Designing a minibinder against GreA

The target is the bacterial transcription elongation factor GreA: MSQKHLLTQEGLEKFKKELEELEKVKRPEVIERIQEAVAHGDLSENADYAQAKEEQAMIEARIAQLEEMIKNAELISTTSQKKNVVTVGCTVSVLIDGQEKKYTIVGSGEANPTAGRISNESLVGRALIGSKVGDTVHIPTPSGDKKYQVITIT

The starting binder is: SEEEDRRDERLLRRLRREEVELLDAMDEVLLMMLEIMSKDPNDPDGEENRRRLARLARILKALQQRLIMVRYKMFKAIERLERRARAR

Computed backbone of the complex, before any changes:
Amino acid sequence: MSQKHLLTQEGLEKFKKELEELEKVKRPEVIERIQEAVAHGDLSENADYAQAKEEQAMIEARIAQLEEMIKNAELISTTSQKKNVVTVGCTVSVLIDGQEKKYTIVGSGEANPTAGRISNESLVGRALIGSKVGDTVHIPTPSGDKKYQVITIT
Amino acid sequence: SEEEDRRDERLLRRLRREEVELLDAMDEVLLMMLEIMSKDPNDPDGEENRRRLARLARILKALQQRLIMVRYKMFKAIERLERRARAR
């Protein structure tokens, strides 16, 4: 059963570019390395062959993931607007221990925590999705349970 | 064959457990990263915290790559099961 993948326009374009690179550059390169290793001898102890096969498997896994995400993409707006409830694509301002922090909820492939982009599949992302301004969300952390109070949703 | 189906079903159970473990590990790493990112930049440990954050980011990326591979193997196992079921 296909799952919709919520992506920004920028994210979708990045995935299409990555897919093209994998299909047109990386896949042919690794196939050529495998063919060269096969042509040169005993594969059971050939570290270059083993490495190329592992890389091939990762390339094919990534291609399949990208194809599925692009096929089932549903574009989300990144336009700043006041919102009633946290959804994927929202930037949420939260109060944590007296400090205001901003997190943008993104699809799993766009996550970058150091840039403030939090995956919708993560504990934090799942806990924030569905909340409203004024709600308090509880997040377990290494230092204990933390209260995230939603201040704004844009 | 029934033997191939049982092998793929066992593989799927193992992969589902691994998927859960990876998602939990990624959450643990994320929470540690967020804790470090909440600290005062003037903290005496600031440079060490930046190095720890960089290490955690690399670990998170590695976990993400492993999750991709696990999900791909699950997809391929399901594809084999479906193919054999249709051939009956």
């Amino acid at each position: 059963m296909s799952q919709k993948h919520l992506l920004t326009q920028e994210g979708l374009e990045k995935f299409k570019k990555e897919l093209e690179e994998l299909e047109k550059v990386k896949r042919p390169e690794v196939i050529e390395r495998i063919q060269e290793a096969v042509a040169h001898g005993d594969l059971s102890e050939n570290a270059d062959y083993a490495q190329a096969k592992e890389e091939q498997a990762m390339i094919e896994a990534r291609i399949a993931q990208l194809e599925e995400m692009i096929k089932n993409a549903e574009l989300i707006s990144t336009t700043s607007q006041k919102k009633n409830v946290v959804t994927v694509g929202c930037t949420v301002s939260v109060l944590i221990d007296g400090q205001e922090k901003k997190y943008t909820i993104v699809g799993s492939g766009e996550a970058n925590p150091t840039a403030g982009r939090i995956s919708n599949e993560s504990l934090v992302g799942r806990a924030l999705i569905g909340s409203k301004v004024g709600d308090t969300v509880h997040i377990p952390t290494p230092s204990g349970d933390k209260k995230y109070q939603v201040i704004t949703i844009t | 064959s029934e033997e191939e189906d049982r092998r793929d079903e066992r593989l799927l159970r193992r992969l589902r457990r691994e998927e859960v473990e990876l998602l939990d590990a990624m959450d643990e790493v994320l929470l540690m990263m967020l804790e470090i990112m909440s600290k005062d930049p003037n903290d005496p440990d600031g440079e060490e915290n930046r190095r720890r954050l960089a290490r955690l980011a690399r670990i998170l990326k590695a976990l993400q790559q492993r999750l991709i591979m696990v999900r791909y193997k699950m997809f391929k196992a399901i594809e084999r099961l479906e193919r054999r079921a249709r051939a009956r």

All structures and changes in binding described here are computer predictions, not laboratory measurements.

What does L30S+I68K+M69L do, given that binder L30 rests on target P113 and I118, and binder I68 and M69 lie along the target helix from A57 to Q65? Predicted affinity falls steeply, and the binder cannot be placed reliably. Putting polar groups at two nonpolar contacts is the likely cause, though the three effects cannot be separated here.

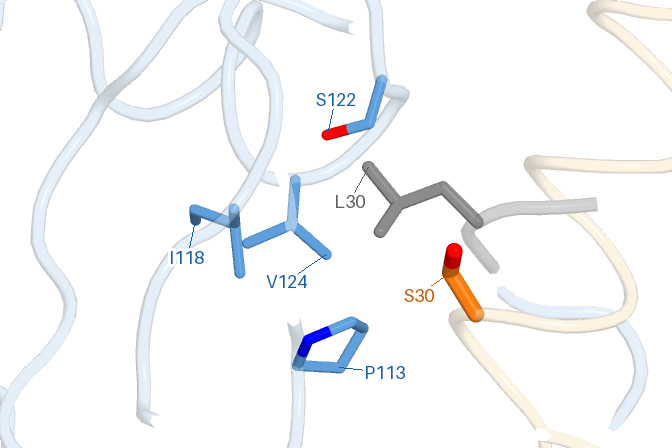
L30S near target P113 and I118, with the old side chain gray, the new one orange and target residues blue. Only one of the repeated predictions is pictured each time, with dashes for its possible hydrogen bonds; the text follows the consensus of the predictions, so the two can differ.

Binder L31 leans against target T141, so how does L31Q fare? It is predicted to be very harmful, leaving no dependable model of the complex. This substitution stands alone, and it suggests that the target loop here needs a nonpolar partner, since burying an amide is costly unless its hydrogen bonds are satisfied.

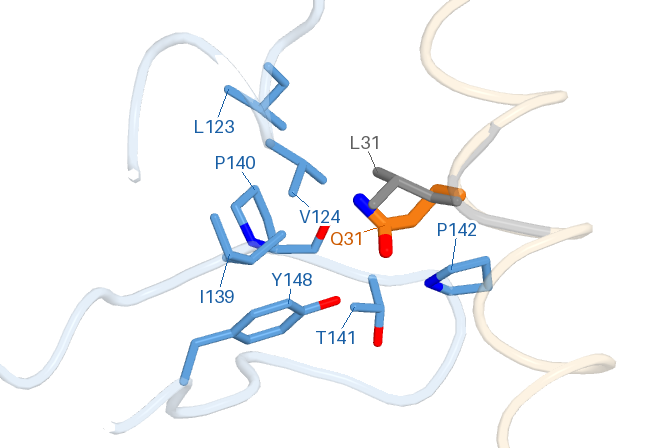
L31Q, overlaid on the earlier pose, near target L123, T141 and P142.

Binder D27 touches target S122 and L123, hydrogen-bonds to the L123 backbone and forms a salt bridge with target R126, while binder L60 meets target P113. What follows from D27T+L60S? The variant is predicted to bind worse. T27 keeps the hydrogen bond but not the salt bridge, S60 has no lasting contact, and binder L31 leaves target T141. Lost charge pairing and thinner packing may both contribute.

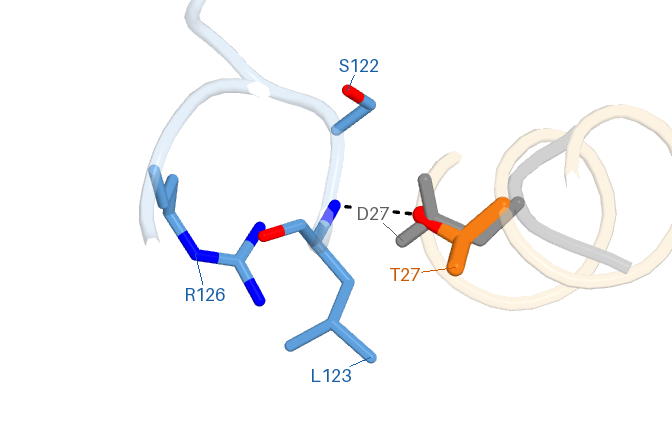
D27T beside target S122, L123 and R126.

What about L30Y+L34H, replacing the leucine on target P113 and I118 and the leucine on target Y103? The predicted effect is strongly negative. No trustworthy arrangement emerges, but rigid rings bearing polar groups plausibly fit this hydrophobic patch less well than leucines.

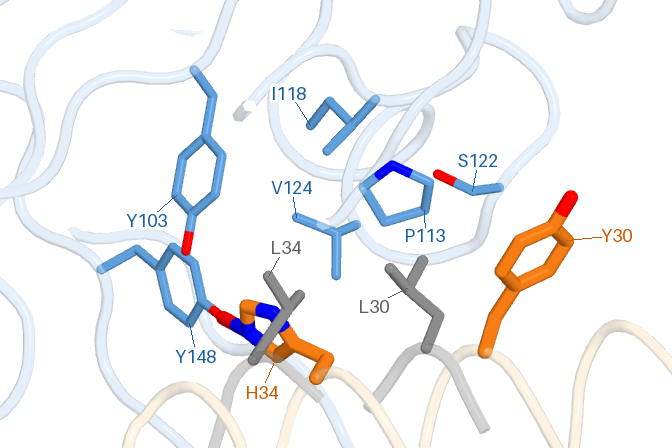
L30Y+L34H among target Y103, P113 and I118.

How does L34M+M37W+Y72M compare, when binder L34 contacts target Y103, binder M37 covers target P113 and T114, and binder Y72 meets target E60, A61 and A64? It is a far poorer predicted binder, with no settled position on GreA. The bulky tryptophan may crowd the interface, although any of the three could be responsible.

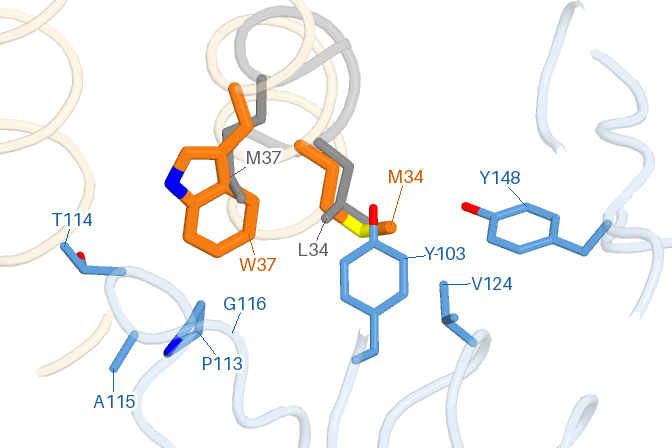
L34M+M37W near target Y103, P113 and T114.

What happens with D27N, which removes the charge from the aspartate facing target S122, L123 and R126? Predicted affinity falls. N27 only grazes target P113, I118 and S122, without the hydrogen bond or salt bridge. Since the two side chains are similar in size, the carboxylate probably matters, perhaps as the stronger acceptor for the target backbone.

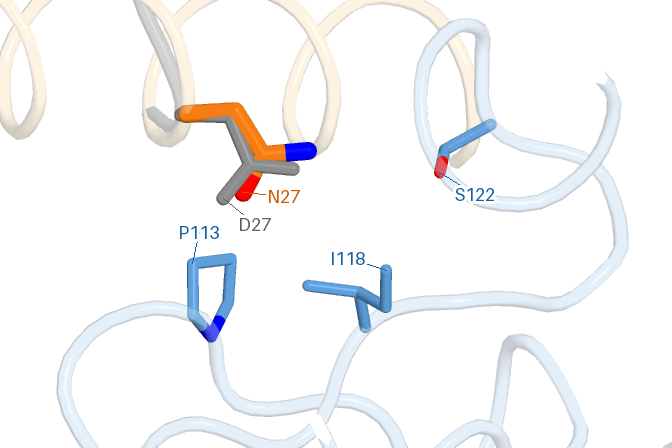
D27N near target P113, I118 and S122, with the old binder overlaid on the new pose.

What does L30W+L34Y make of the leucine contacts with target P113, I118 and Y103? This variant is predicted to bind much worse, and its placement is uncertain. As with the earlier pair of rings, shape seems to count for more here than added surface.

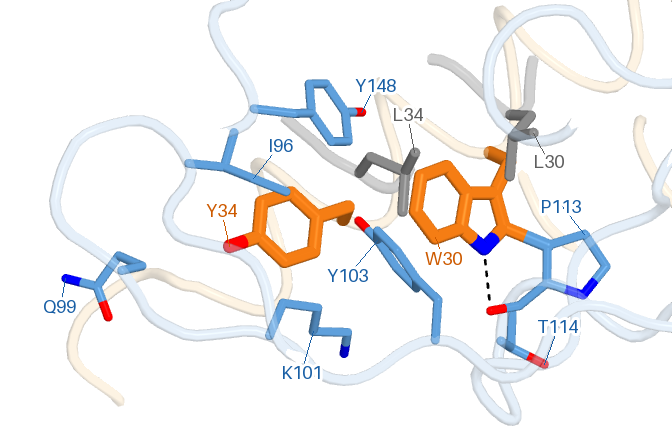
L30W+L34Y near target K101, Y103 and P113.

Binder M69 spans target A57, M58 and A61, so what is the effect of shortening it with M69V? The substitution is predicted to be harmless, and the starting design remains the running best. V69 retains only target M58, which binder Q65 now also touches. Reaching the two alanines appears to add little.

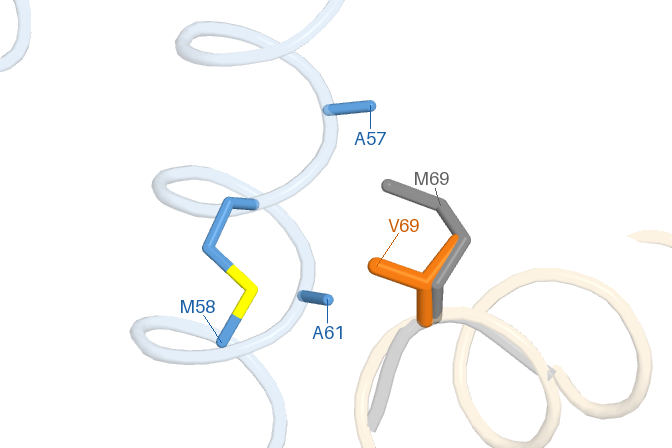
M69V beside target A57, M58 and A61.

Neither binder E9 nor V70 keeps in contact with GreA, so what comes of E9R+V70A? Predicted affinity rises, and this variant becomes the running best. Neither new residue holds a target contact, so contacts do not explain the gain. An effect on the binder's own helices is possible.

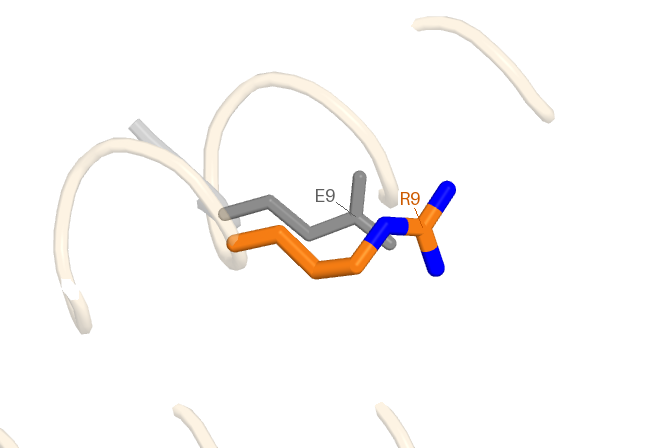
E9R, with no target residue close enough to draw.

In the running best, binder L30 sits against target P113, I118 and V124, and binder L53 against target T114. How does L30N+L53Q perform? It is predicted to be severely harmful, and the complex can no longer be modelled with confidence. The amides presumably favor water over the surface that the leucines cover.

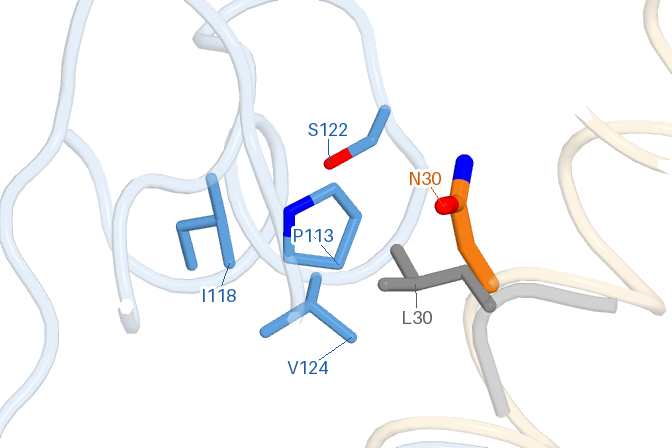
L30N among target P113, I118 and V124.

What does L60Y do to a position whose leucine touches target P113? It is predicted to be helpful and is carried forward. Y60 stays on P113, while new hydrogen bonds join the binder's M37 to target K101 and its Q64 to the backbone of target A111. Binder D27 loses its salt bridge to target R126. The larger ring may seat the binder in a way that more than repays that loss.

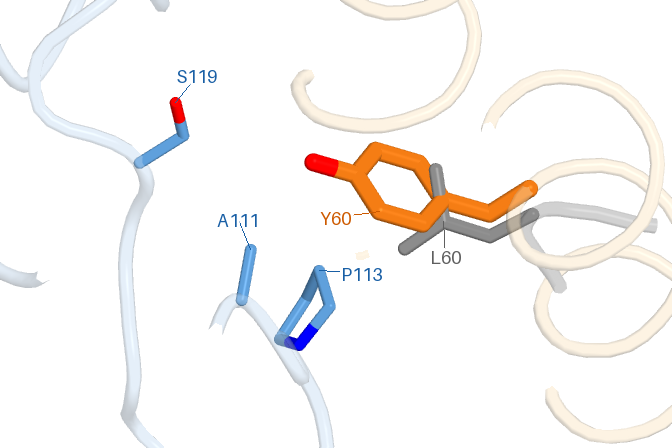
L60Y beside target A111, P113 and S119.

Binder Q64 now hydrogen-bonds to the backbone of target S108 and A111, and binder M69 still covers target A57, M58 and A61. Where does Q64M+M69L lead? Predicted affinity is essentially unchanged, so the running best stays. M64 rests on target G109, L69 keeps target A57 and M58, and binder Y60 gains target A111. New packing may offset the missing hydrogen bonds.

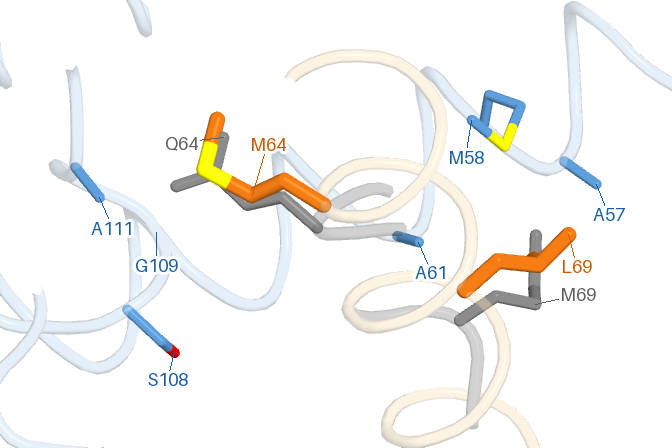
Q64M+M69L near target G109, A111, A57 and M58.

What results from R9E+Y72M+F75S, where binder Y72 lies on target A61 and A64 and the other two have no lasting contact? This is a better predicted binder and the new running best. M72 meets target E68, S75 brushes target M1, S2 and Q3, and E9 stays off the interface. Binder R71 gains target Q3, and binder E82 hydrogen-bonds to the backbone of target M1, although some packing is lost elsewhere. Removing two rings may let the target's N-terminus approach, but no single substitution can be credited.

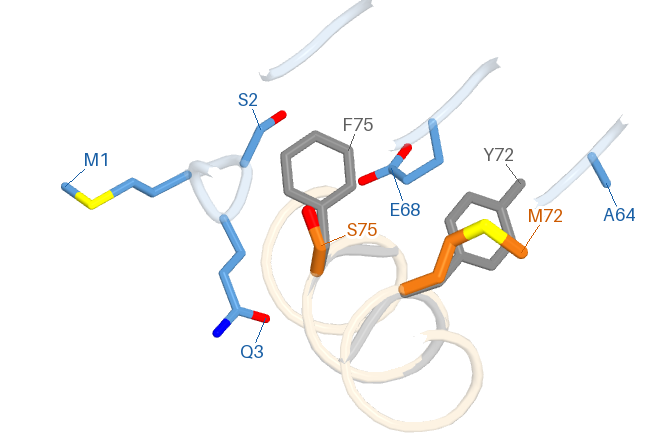
Y72M+F75S near target M1, S2, Q3 and E68, with the old binder overlaid on the new pose.

How does L34Y+M37H+M72A fare, altering the contacts with target Y103, with target P113 and T114, and with target E68, respectively? Predicted affinity drops sharply. Y34 touches target Y103, I118 and V124, but H37 has only a backbone hydrogen bond with target K101, and A72 hardly reaches target A64. Losing both methionines' packing may outweigh the tyrosine's wider reach, or the tyrosine may itself fit poorly.

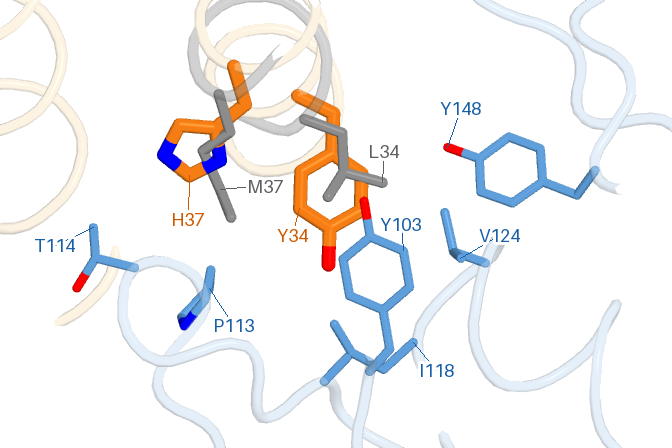
L34Y+M37H among target Y103, P113, T114, I118 and V124.

Binder I78 only skims target M1, so what does I78V change? The predicted effect is neutral, and the substitution is not kept. V78 skims the same residue, suggesting that one carbon matters little at this edge.

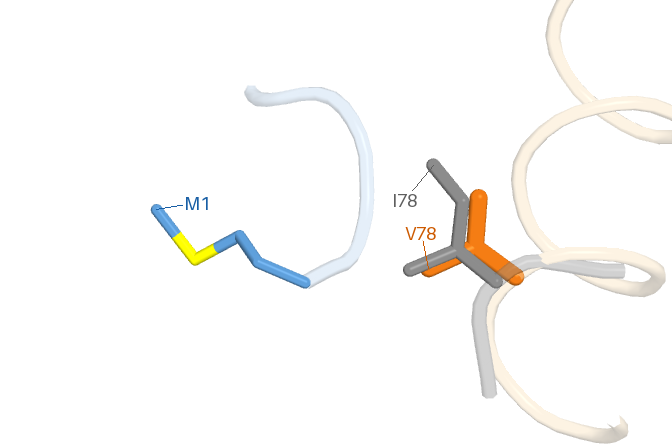
I78V near target M1.

What happens when L34R+Q64E puts charges in place of the leucine on target Y103 and the glutamine bonded to the backbone of target S108 and A111? The variant is predicted to bind far worse and finds no reliable placement. Arginine may bury a charge in a nonpolar patch, while glutamate cannot donate hydrogen bonds to backbone carbonyls and may repel them.

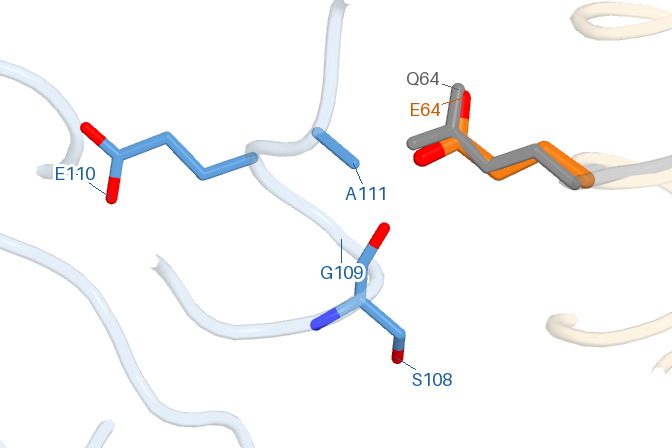
Q64E, overlaid on the earlier pose, near target S108, G109, E110 and A111.

Binder S38 shares a backbone hydrogen bond with target Q99, and binder A57 lightly touches target T114. What does S38G+A57S do? It is predicted to be harmless but brings no gain, so the running best stands. G38 merely grazes target Q99 and K101, and S57 remains marginal to target T114. That hydrogen bond appears dispensable.

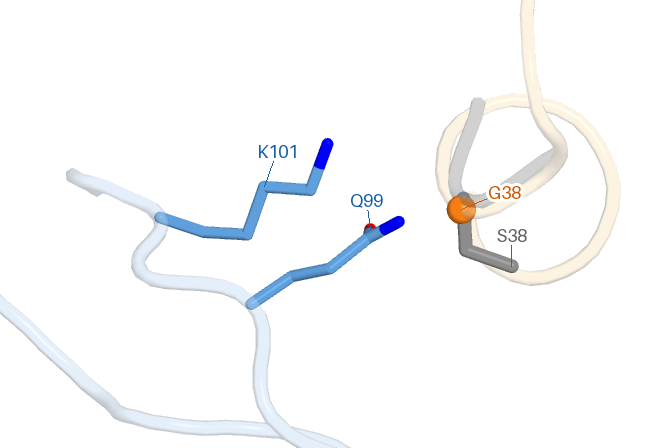
S38G beside target Q99 and K101.

Binder D27 holds target S122 and L123, binder L34 meets target Y103, and binder R71 touches target Q3, hydrogen-bonds to target S108 and pairs with target E121. How does D27F+L34A+R71L compare? The predicted effect is strongly negative, with no credible bound arrangement. Removing two polar anchors while shrinking a hydrophobic contact probably costs too much, though the share of each is unknown.

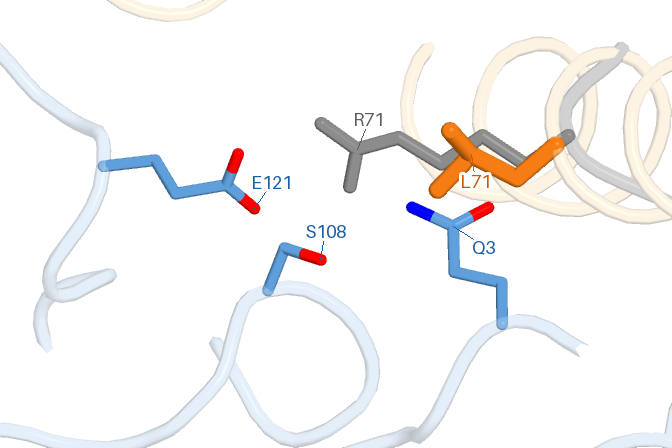
R71L, overlaid on the earlier pose, near target Q3, S108 and E121.

The overall best design carries L60Y+V70A+Y72M+F75S and is predicted to bind far better than the start: SEEEDRRDERLLRRLRREEVELLDAMDEVLLMMLEIMSKDPNDPDGEENRRRLARLARIYKALQQRLIMARMKMSKAIERLERRARAR

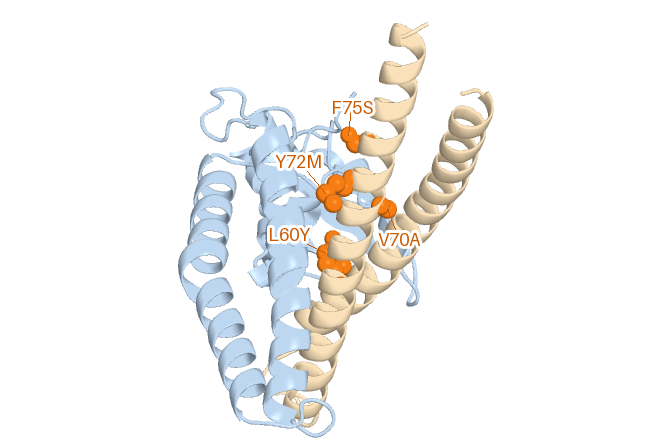
The final complex, with the target pale blue, the binder pale orange and side chains that differ from the start as orange spheres.

Against GreA, the predictions favor a nonpolar face on the binder's first helix, with L30, L31, L34 and M37 covering target P113, V124, T141, Y103 and T114. Every variant that alters this face, whether with polar, charged, small or aromatic side chains, is a much poorer predicted binder, although only position 31 is tested alone. Beside it, aspartate is favored at binder position 27, where it bonds to the backbone of target L123.

On the second helix, the predictions favor tyrosine at position 60, against target A111 and P113. Binder A70, M72 and S75 are supported only as parts of combinations, as is keeping R71 opposite target E121. Binder positions 38, 57, 64, 69 and 78 tolerate the uncharged replacements tried. Above all, the predictions favor leaving the first helix's interface leucines in place and keeping polar groups and bulky rings out of their positions.